Reading a nanobody interface on a VOC domain protein

The surface this binder covers consists of a beta strand bearing both acidic and hydrophobic side chains, a helix beside it, and neighboring loops. It belongs to a VOC domain-containing protein from Amycolatopsis, and the binder is a 121-residue nanobody. All structures here are computed, and the effect of each sequence change is inferred from how a prediction rates the interface, without any measurement.

Target sequence: MTIEAVYLETHNWGKTAQFFQALGFELDFATDHNSGLLRNGDGPYVFVAEVPESRPTGMKIVLKGKEVTPDVEVVSPFEDTHFGTREMTVRDPDGREWILQAGS

Starting nanobody: QVQLVESGGGSVQAGGSLRLSCAASGVLYNLVNMGWFRQAPGKQREFVAAISWKSGRTYYADSVKGRFTITRDNAKNTMYLQMDSLKPEDTAVYYCNAIDQGTGDKLYNYWGQGTQVTVSS

Predicted starting complex, target first:
């Protein structure tokens, strides 16, 4: 598995996208759900998603590999995303959540 | 205002091909991506394909990978969906979608009126 991306939650999608654009990222793809993908060259991308102000924002590292369920604690199984990837969430021994994206 | 006009829908036998077009007119300040969604009767609208306007990167739903190809013509603000190896389950109204980053911190989401695609056995 390799580090593919950072999943980043925000309370303001537009301002967060502009923050990364000011750092030299390009908005490569946006959804109709106040989310989108920011890229800078061929490195890992940032996927920014707006969440309700009623909850704290967080972030998770996205790892890319085969579509196989690993022998770890599963938070949610593989599901389709709004932009055509398949992703699951797992938990590490300290309780941090990680996103596993299936490679094509 | 921005208008999206789909064309190229129609009826075809299973295994056949169709090519959809979507032309954007009006003022787009910073077009991020265009894409296709589809909706069959009694079902929710689902993502089909998208193309990043600047990079040309493509994104596909698993159900259409290898059969559908999205392309763009930046000069005409037009995108295309080549649909090959069509199946009856591809029958739906296909909607063009465009996302523009105007000025400031807002995204503007535009939809076309839809074009019918029918694939018979």
């Amino acid at each position: 598995m390799t580090i593919e991306a950072v999943y980043l939650e925000t309370h303001n999608w537009g301002k967060t996208a502009q923050f990364f654009q000011a750092l030299g990222f390009e908005l490569d793809f946006a959804t109709d759900h106040n989310s989108g993908l920011l890229r800078n060259g061929d490195g890992p991308y940032v996927f920014v998603a707006e969440v309700p102000e009623s909850r704290p924002t967080g972030m998770k590292i996205v790892l890319k590999g085969k579509e196989v369920t690993p022998d770890v604690e599963v938070v949610s199984p593989f599901e389709d995303t709004h932009f055509g990837t398949r992703e699951m969430t797992v938990r590490d021994p300290d309780g941090r959540e990680w996103i596993l994206q299936a490679g094509s | 205002q921005v208008q999206l006009v789909e064309s190229g829908g129609g009826s075809v036998q299973a295994g056949g091909s169709l090519r959809l077009s979507c032309a954007a007119s009006g003022v787009l300040y910073n077009l991020v991506n265009m894409g296709w969604f589809r909706q069959a009767p009694g079902k929710q609208r689902e993502f089909v394909a998208a193309i990043s306007w600047k990079s040309g990167r493509t994104y596909y739903a698993d159900s259409v990978k290898g059969r559908f190809t999205i392309t763009r013509d930046n000069a005409k603000n037009t995108m295309y969906l080549q649909m090959d190896s069509l199946k009856p389950e591809d029958t739906a109204v296909y909607y063009c979608n465009a996302i523009d980053q105007g000025t400031g911190d807002k995204l503007y989401n535009y939809w076309g009126q839809g074009t019918q695609v029918t694939v018979s056995s």

Numbering runs sequentially along each chain, without an antibody scheme. The binder's CDR1 and CDR2 meet the target's strand around Asp28 and Phe29, while CDR3 reaches the helix and the loop at Asp32. Every mutation is in the binder, and each mutant is compared with the reference, the best design so far, initially the starting nanobody.

With Ser55 to Tyr, Ile99 to Leu and Gly104 to Ser, the binder is expected to bind less tightly. Positions 99 and 104 keep their contacts, but Tyr55 only rests against target Asp28, where serine made a hydrogen bond. Binder Ser52 also loses its bond to that residue's backbone, so disturbed bonding around Asp28 is a plausible cause.

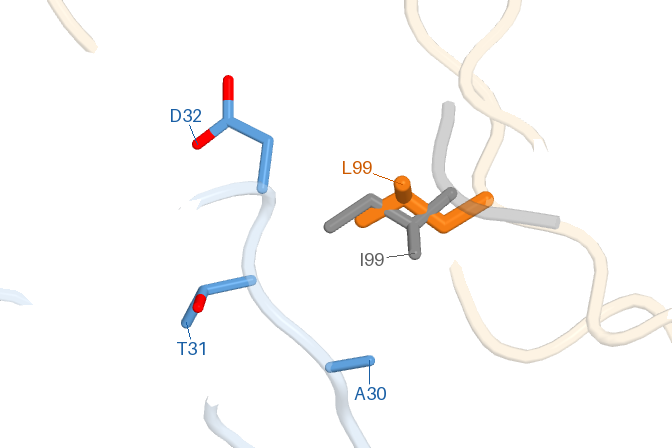
Ile99 to Leu near target Ala30, Thr31 and Asp32, with the old side chain gray, the new one orange and target residues blue. Dashes in these pictures mark polar contacts in a single prediction; the discussion ignores those that don't recur across predictions.

Next come Arg57 to Glu and Leu107 to Gln, and predicted affinity worsens. Arginine formed a salt bridge with target Asp28, whereas glutamate brings a like charge and hardly reaches it. Gln107 trades packing on target Trp13 for hydrogen bonds to it and the Thr31 backbone. The pose shifts, and either mutation could be responsible.

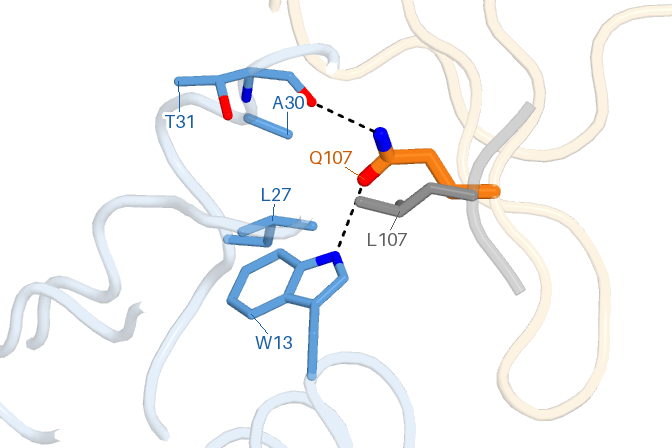
Leu107 to Gln near target Trp13, Ala30 and Thr31.

Arg57 to Phe with Tyr59 to Glu is predicted to be strongly affinity-reducing. The mutant cannot be placed reliably, so its contacts are unknown. Both original residues bonded to target Asp28, and the tyrosine also covered target Phe29 and Leu37. Phenylalanine cannot form a salt bridge, and glutamate probably suits neither the acid nor the hydrophobic patch.

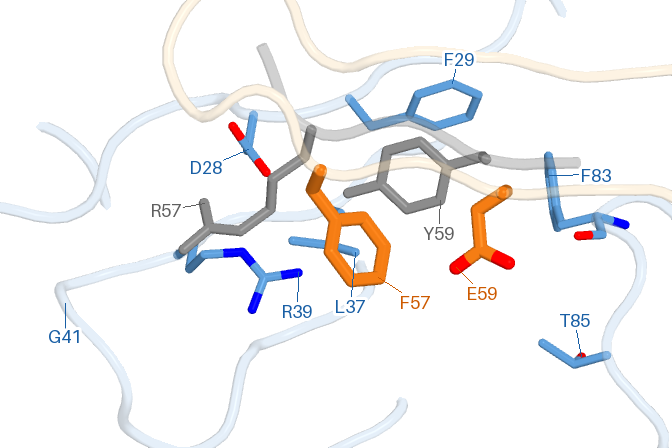
Arg57 to Phe and Tyr59 to Glu near target Asp28, Phe29, Leu37 and Arg39.

Asn33 to His, Ile99 to Val and Asp105 to Ser are expected to weaken binding. Histidine preserves the hydrogen bond to the target's Ala30 backbone, and Ser105 adds contact with target Gln18. However, the shorter Val99 loses most of its packing on target Ala30 and Thr31, and binder Val32 leaves target Phe29. Looser packing may explain the decline.

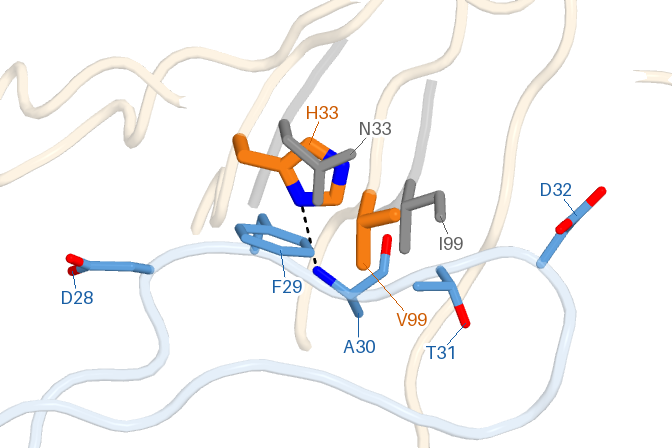
Asn33 to His and Ile99 to Val along target Phe29, Ala30 and Thr31.

With Ser52 to Trp and Tyr59 to Glu, the binder is expected to bind far less tightly, and no dependable pose emerges. The small serine bonded to both the side chain and backbone of target Asp28, in a space that tryptophan probably overfills. Since Glu59 is present again, the tryptophan cannot be judged alone.

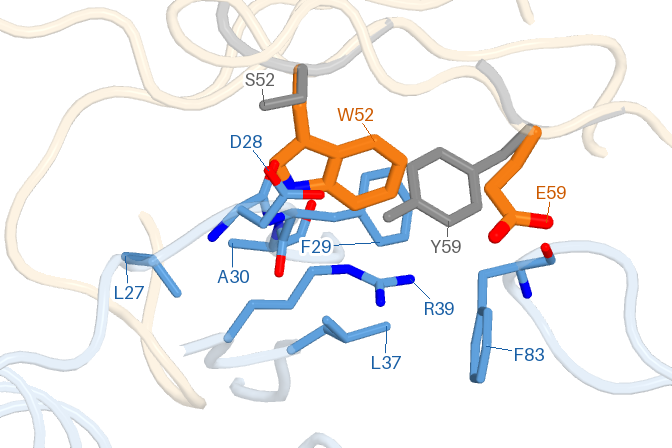
Ser52 to Trp and Tyr59 to Glu, overlaid on the reference pose, near target Asp28 and Phe29.

For Gln101 to Asp, Asp105 to Gln and Asn109 to Arg, predicted affinity is roughly maintained. Position 101 gives up its hydrogen bond to target Gln21, while Gln105 gains one to target Gln18 and Arg109 to target Asn34. These changes may offset each other or simply matter little. The reference stays.

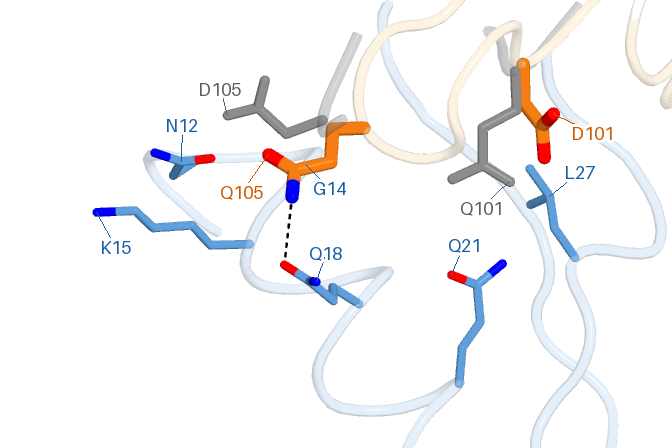
Gln101 to Asp and Asp105 to Gln near target Gly14, Gln18 and Gln21.

The set Val32 to Glu, Ser52 to Thr and Tyr59 to Ile is modelled as severely affinity-reducing, with the binder's position left uncertain. Valine lay on target Leu27 and Phe29, an unfavorable setting for a charge. Isoleucine lacks the hydroxyl that tyrosine offered target Asp28, and threonine may crowd the same residue.

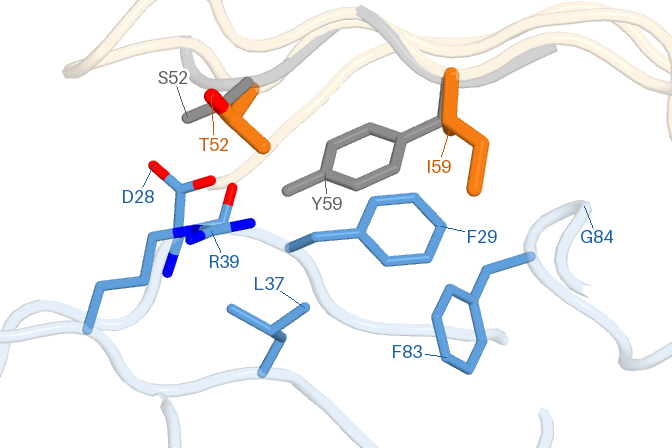
Ser52 to Thr and Tyr59 to Ile, overlaid on the reference pose, near target Asp28, Phe29 and Leu37.

Gly104 to Thr and Asp105 to Thr are expected to leave binding about as it is. Position 104 loses its backbone hydrogen bond to target Gln18, while Thr105 touches that residue as well as target Gly14. This part of CDR3 seems tolerant, and the reference is unchanged.

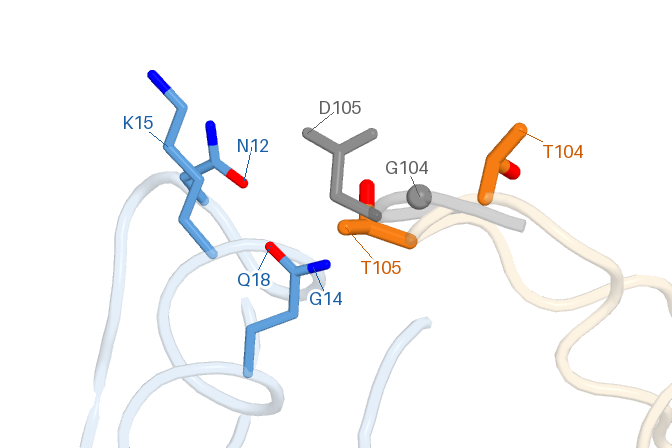
Gly104 to Thr and Asp105 to Thr beside target Gly14, Lys15 and Gln18.

With Asp105 to Gly and Asn109 to Arg, the binder is expected to bind more tightly. Glycine only grazes the target's helix, and binder Gly104 loses its bond to target Gln18. However, binder Gln101 and Leu107 gain packing on target Leu27 and Ala30, respectively, and Arg109 bonds to target Asn34. Glycine may let the loop settle, though neither mutation is isolated. This mutant becomes the reference.

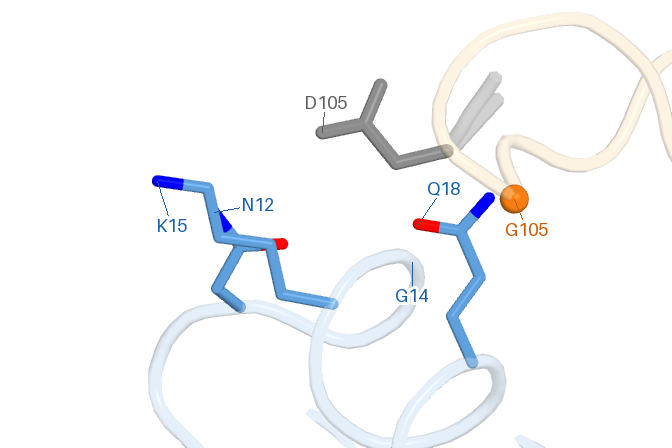
Asp105 to Gly beside target Gly14, Lys15 and Gln18.

Under Asn33 to Ile, Ala50 to Met and Leu107 to Ser, predicted affinity falls sharply, and no trustworthy complex is found. Isoleucine cannot repeat asparagine's hydrogen bond to the target's Ala30 backbone. Methionine may be too long where alanine met target Phe29, and serine offers little to cover target Trp13.

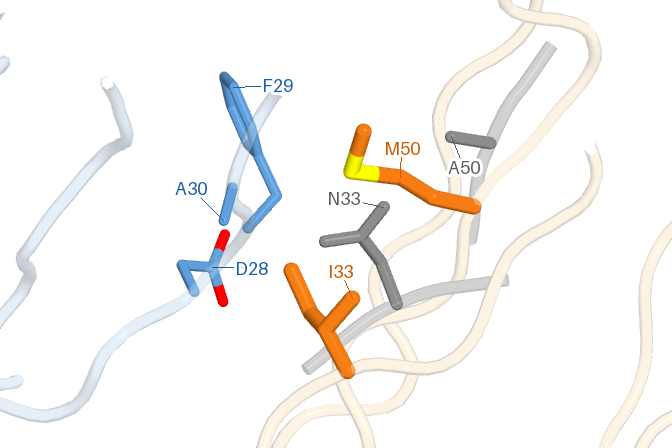
Asn33 to Ile and Ala50 to Met near target Asp28, Phe29 and Ala30.

Asn33 to Phe, Leu107 to Trp and Arg109 to Lys count as heavily affinity-reducing in the prediction. The binding arrangement is unresolved. Large rings replace compact side chains that met target Phe29, Ala30 and Trp13, so crowding is a reasonable guess.

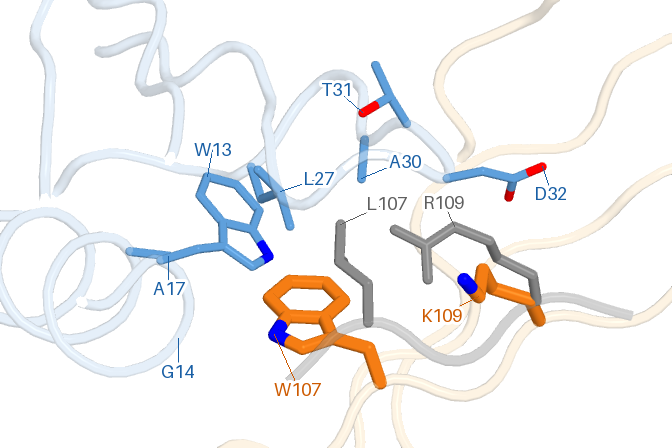
Leu107 to Trp and Arg109 to Lys near target Trp13, Ala30 and Asp32.

Gly104 to Asp, Leu107 to Ile and Arg109 to Lys are expected to weaken binding. Lysine keeps arginine's partners, and Asp104 makes a backbone bond to target Gln18. Isoleucine, which branches closer to the backbone than leucine, holds target Trp13 but loses Ala30. Binder Ile99 and Gln101 also shed packing, suggesting a poorer CDR3 fit.

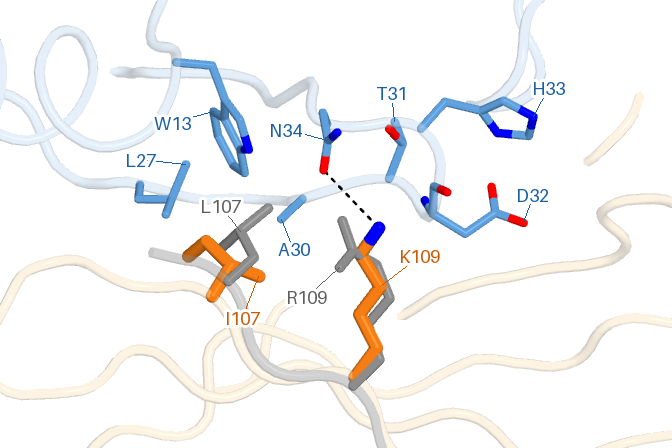
Leu107 to Ile and Arg109 to Lys near target Trp13, Ala30, Asp32 and Asn34.

With Ser52 to Val, Gly105 to Ser and Leu107 to Pro, the binder is expected to bind much less tightly, and its placement is unreliable. Valine has no hydroxyl for target Asp28. Proline constrains the backbone and removes the leucine that lay on target Trp13 and Ala30. Either could be costly.

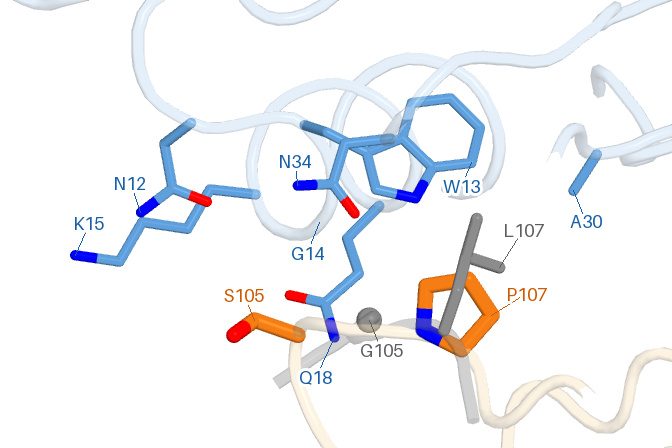
Gly105 to Ser and Leu107 to Pro near target Trp13, Gly14 and Ala30.

For Val32 to Ala, Asn33 to Phe and Gln101 to Leu, predicted affinity drops steeply. Alanine no longer reaches target Phe29, Phe33 packs along the strand without bonding to the target's Ala30 backbone, and Leu101 loses the hydrogen bond to target Gln21. The pose moves, and binder Ser52 and Ser55 lose bonds to target Asp28. New polar contacts elsewhere apparently do not compensate.

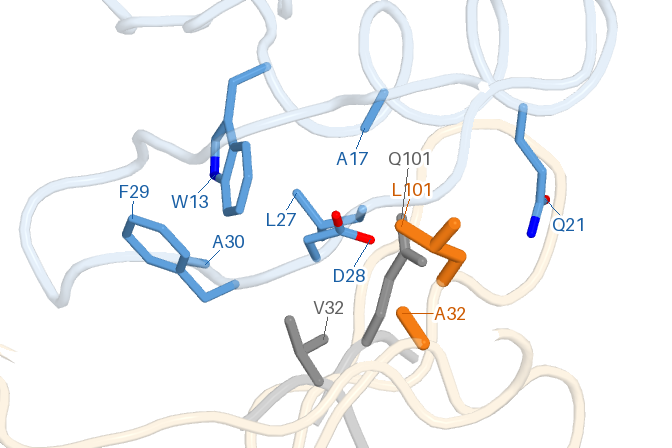
Val32 to Ala and Gln101 to Leu near target Gln21, Leu27 and Phe29.

The combination Ser55 to Arg, Ile99 to Thr and Gly104 to Asp is predicted to be affinity-reducing. Arg55 forms a salt bridge with target Glu26 in place of serine's bond to target Asp28. Thr99 scarcely meets target Ala30, and Asp104 stays peripheral. As with valine, a shorter residue at 99 seems to leave packing unfilled.

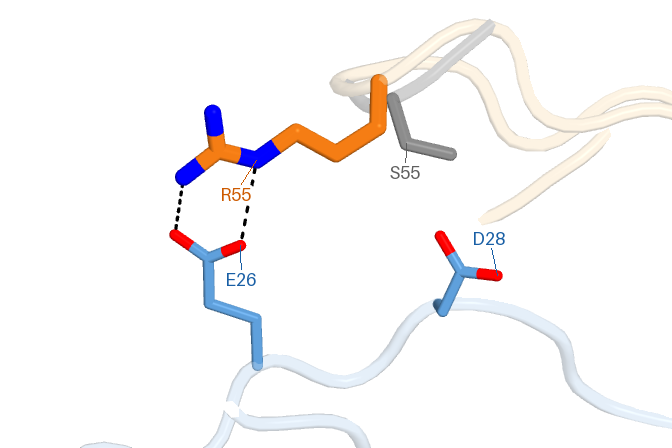
Ser55 to Arg near target Glu26 and Asp28.

Val32 to Ile and Lys54 to Tyr are expected to weaken binding. Isoleucine keeps target Leu27 and Phe29 and adds Ala30, while tyrosine packs on target Glu26, which lysine only brushed. The contacts do not explain the loss, although removing a positive charge near an acidic strand could contribute.

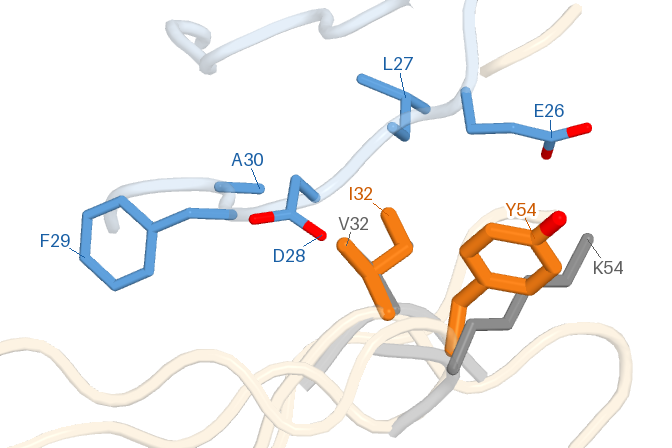
Val32 to Ile and Lys54 to Tyr along target Glu26, Leu27 and Phe29.

With Ala50 to Val, Tyr59 to Phe and Gly105 to Ile, the binder is expected to bind far less tightly. Val50 still meets target Phe29, and Ile105 gains packing on the target's helix. Phe59, lacking the hydroxyl, loses both the bond to target Asp28 and the packing on Phe29. It is the likeliest cause, since every mutant lacking Tyr59 fares very poorly, though always with other mutations present.

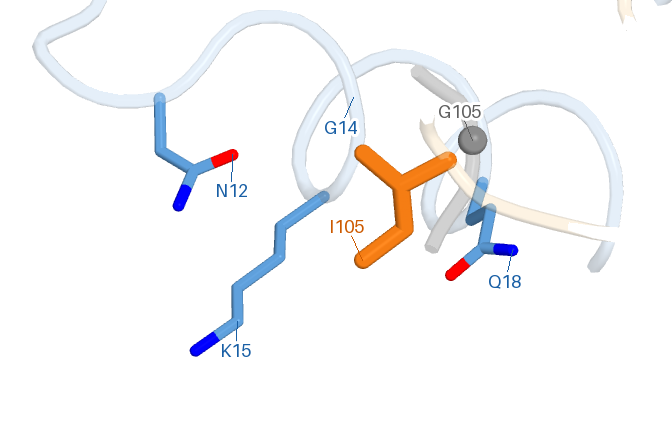
Gly105 to Ile beside target Gly14, Lys15 and Gln18.

Given Asn33 to Arg and Ser55 to Lys, predicted affinity worsens greatly. Arg33 retains asparagine's contacts and adds a salt bridge to target Asp32, while Lys55 leaves target Asp28 to pair with Glu26. The lost serine bond and the cost of confining long charged side chains may outweigh these bridges, but the size of the drop is not obvious from the contacts.

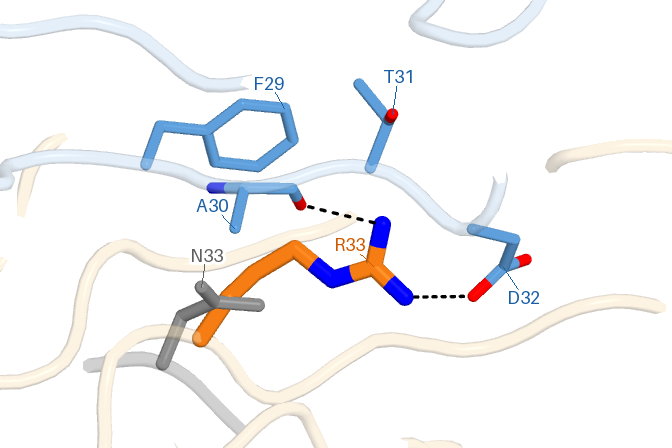
Asn33 to Arg near target Phe29, Ala30 and Asp32.

Trp53 to Ile, Thr103 to Ser and Arg109 to Asn are modelled as affinity-enhancing. Positions 53 and 103 make no stable target contact before or after. Asn109 still packs on target Asp32 but lacks arginine's bond to Asn34. The contacts leave the gain unexplained, and an indirect effect on loop shape is possible. This mutant becomes the reference.

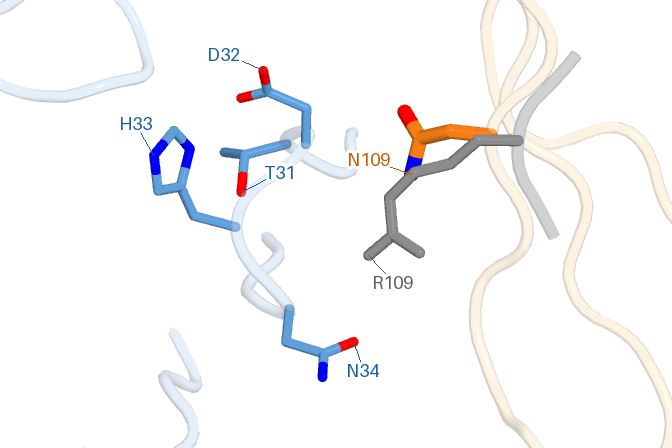
Arg109 to Asn near target Thr31, Asp32 and Asn34.

That reference is the best design overall, with a confidently modelled interface and predicted binding far better than at the start. It carries Trp53 to Ile, Thr103 to Ser and Asp105 to Gly, with position 109 back at asparagine.

Final nanobody: QVQLVESGGGSVQAGGSLRLSCAASGVLYNLVNMGWFRQAPGKQREFVAAISIKSGRTYYADSVKGRFTITRDNAKNTMYLQMDSLKPEDTAVYYCNAIDQGSGGKLYNYWGQGTQVTVSS

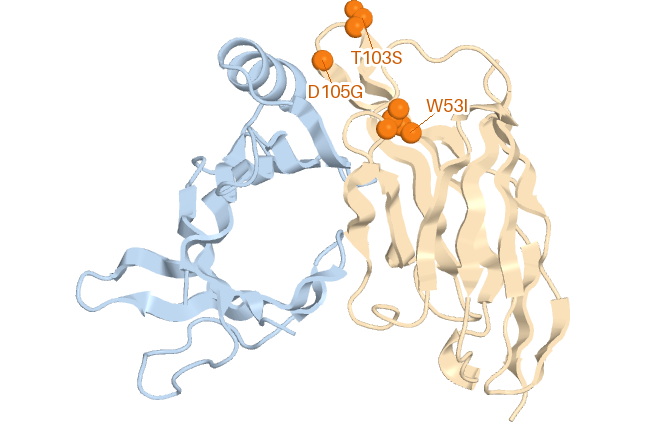
The final complex, with the target pale blue, the binder pale orange and side chains that differ from the start as orange spheres.

The predictions favor a binder built around target Asp28 and Phe29, although mutations made in groups leave individual roles uncertain. Asp28 takes hydrogen bonds from the binder's small Ser52 and Ser55 and its Tyr59 hydroxyl, plus a salt bridge from Arg57. Phe29 is covered by binder Val32, Asn33, Phe47, Ala50 and Tyr59, with the compact, polar Asn33 also bonding to the target's Ala30 backbone.

In CDR3, the predictions favor hydrophobic Ile99 against target Ala30 and Thr31, and Leu107 against target Trp13 and Ala30. Binder positions 101, 104, 105 and 109 appear more tolerant, with glycine at 105 in the best design. They disfavor bulk at binder positions 33, 52 and 55, acids at 32, 57 and 59, shorter side chains at 99, and any trade of the bonds to target Asp28 for salt bridges at the edge of the site.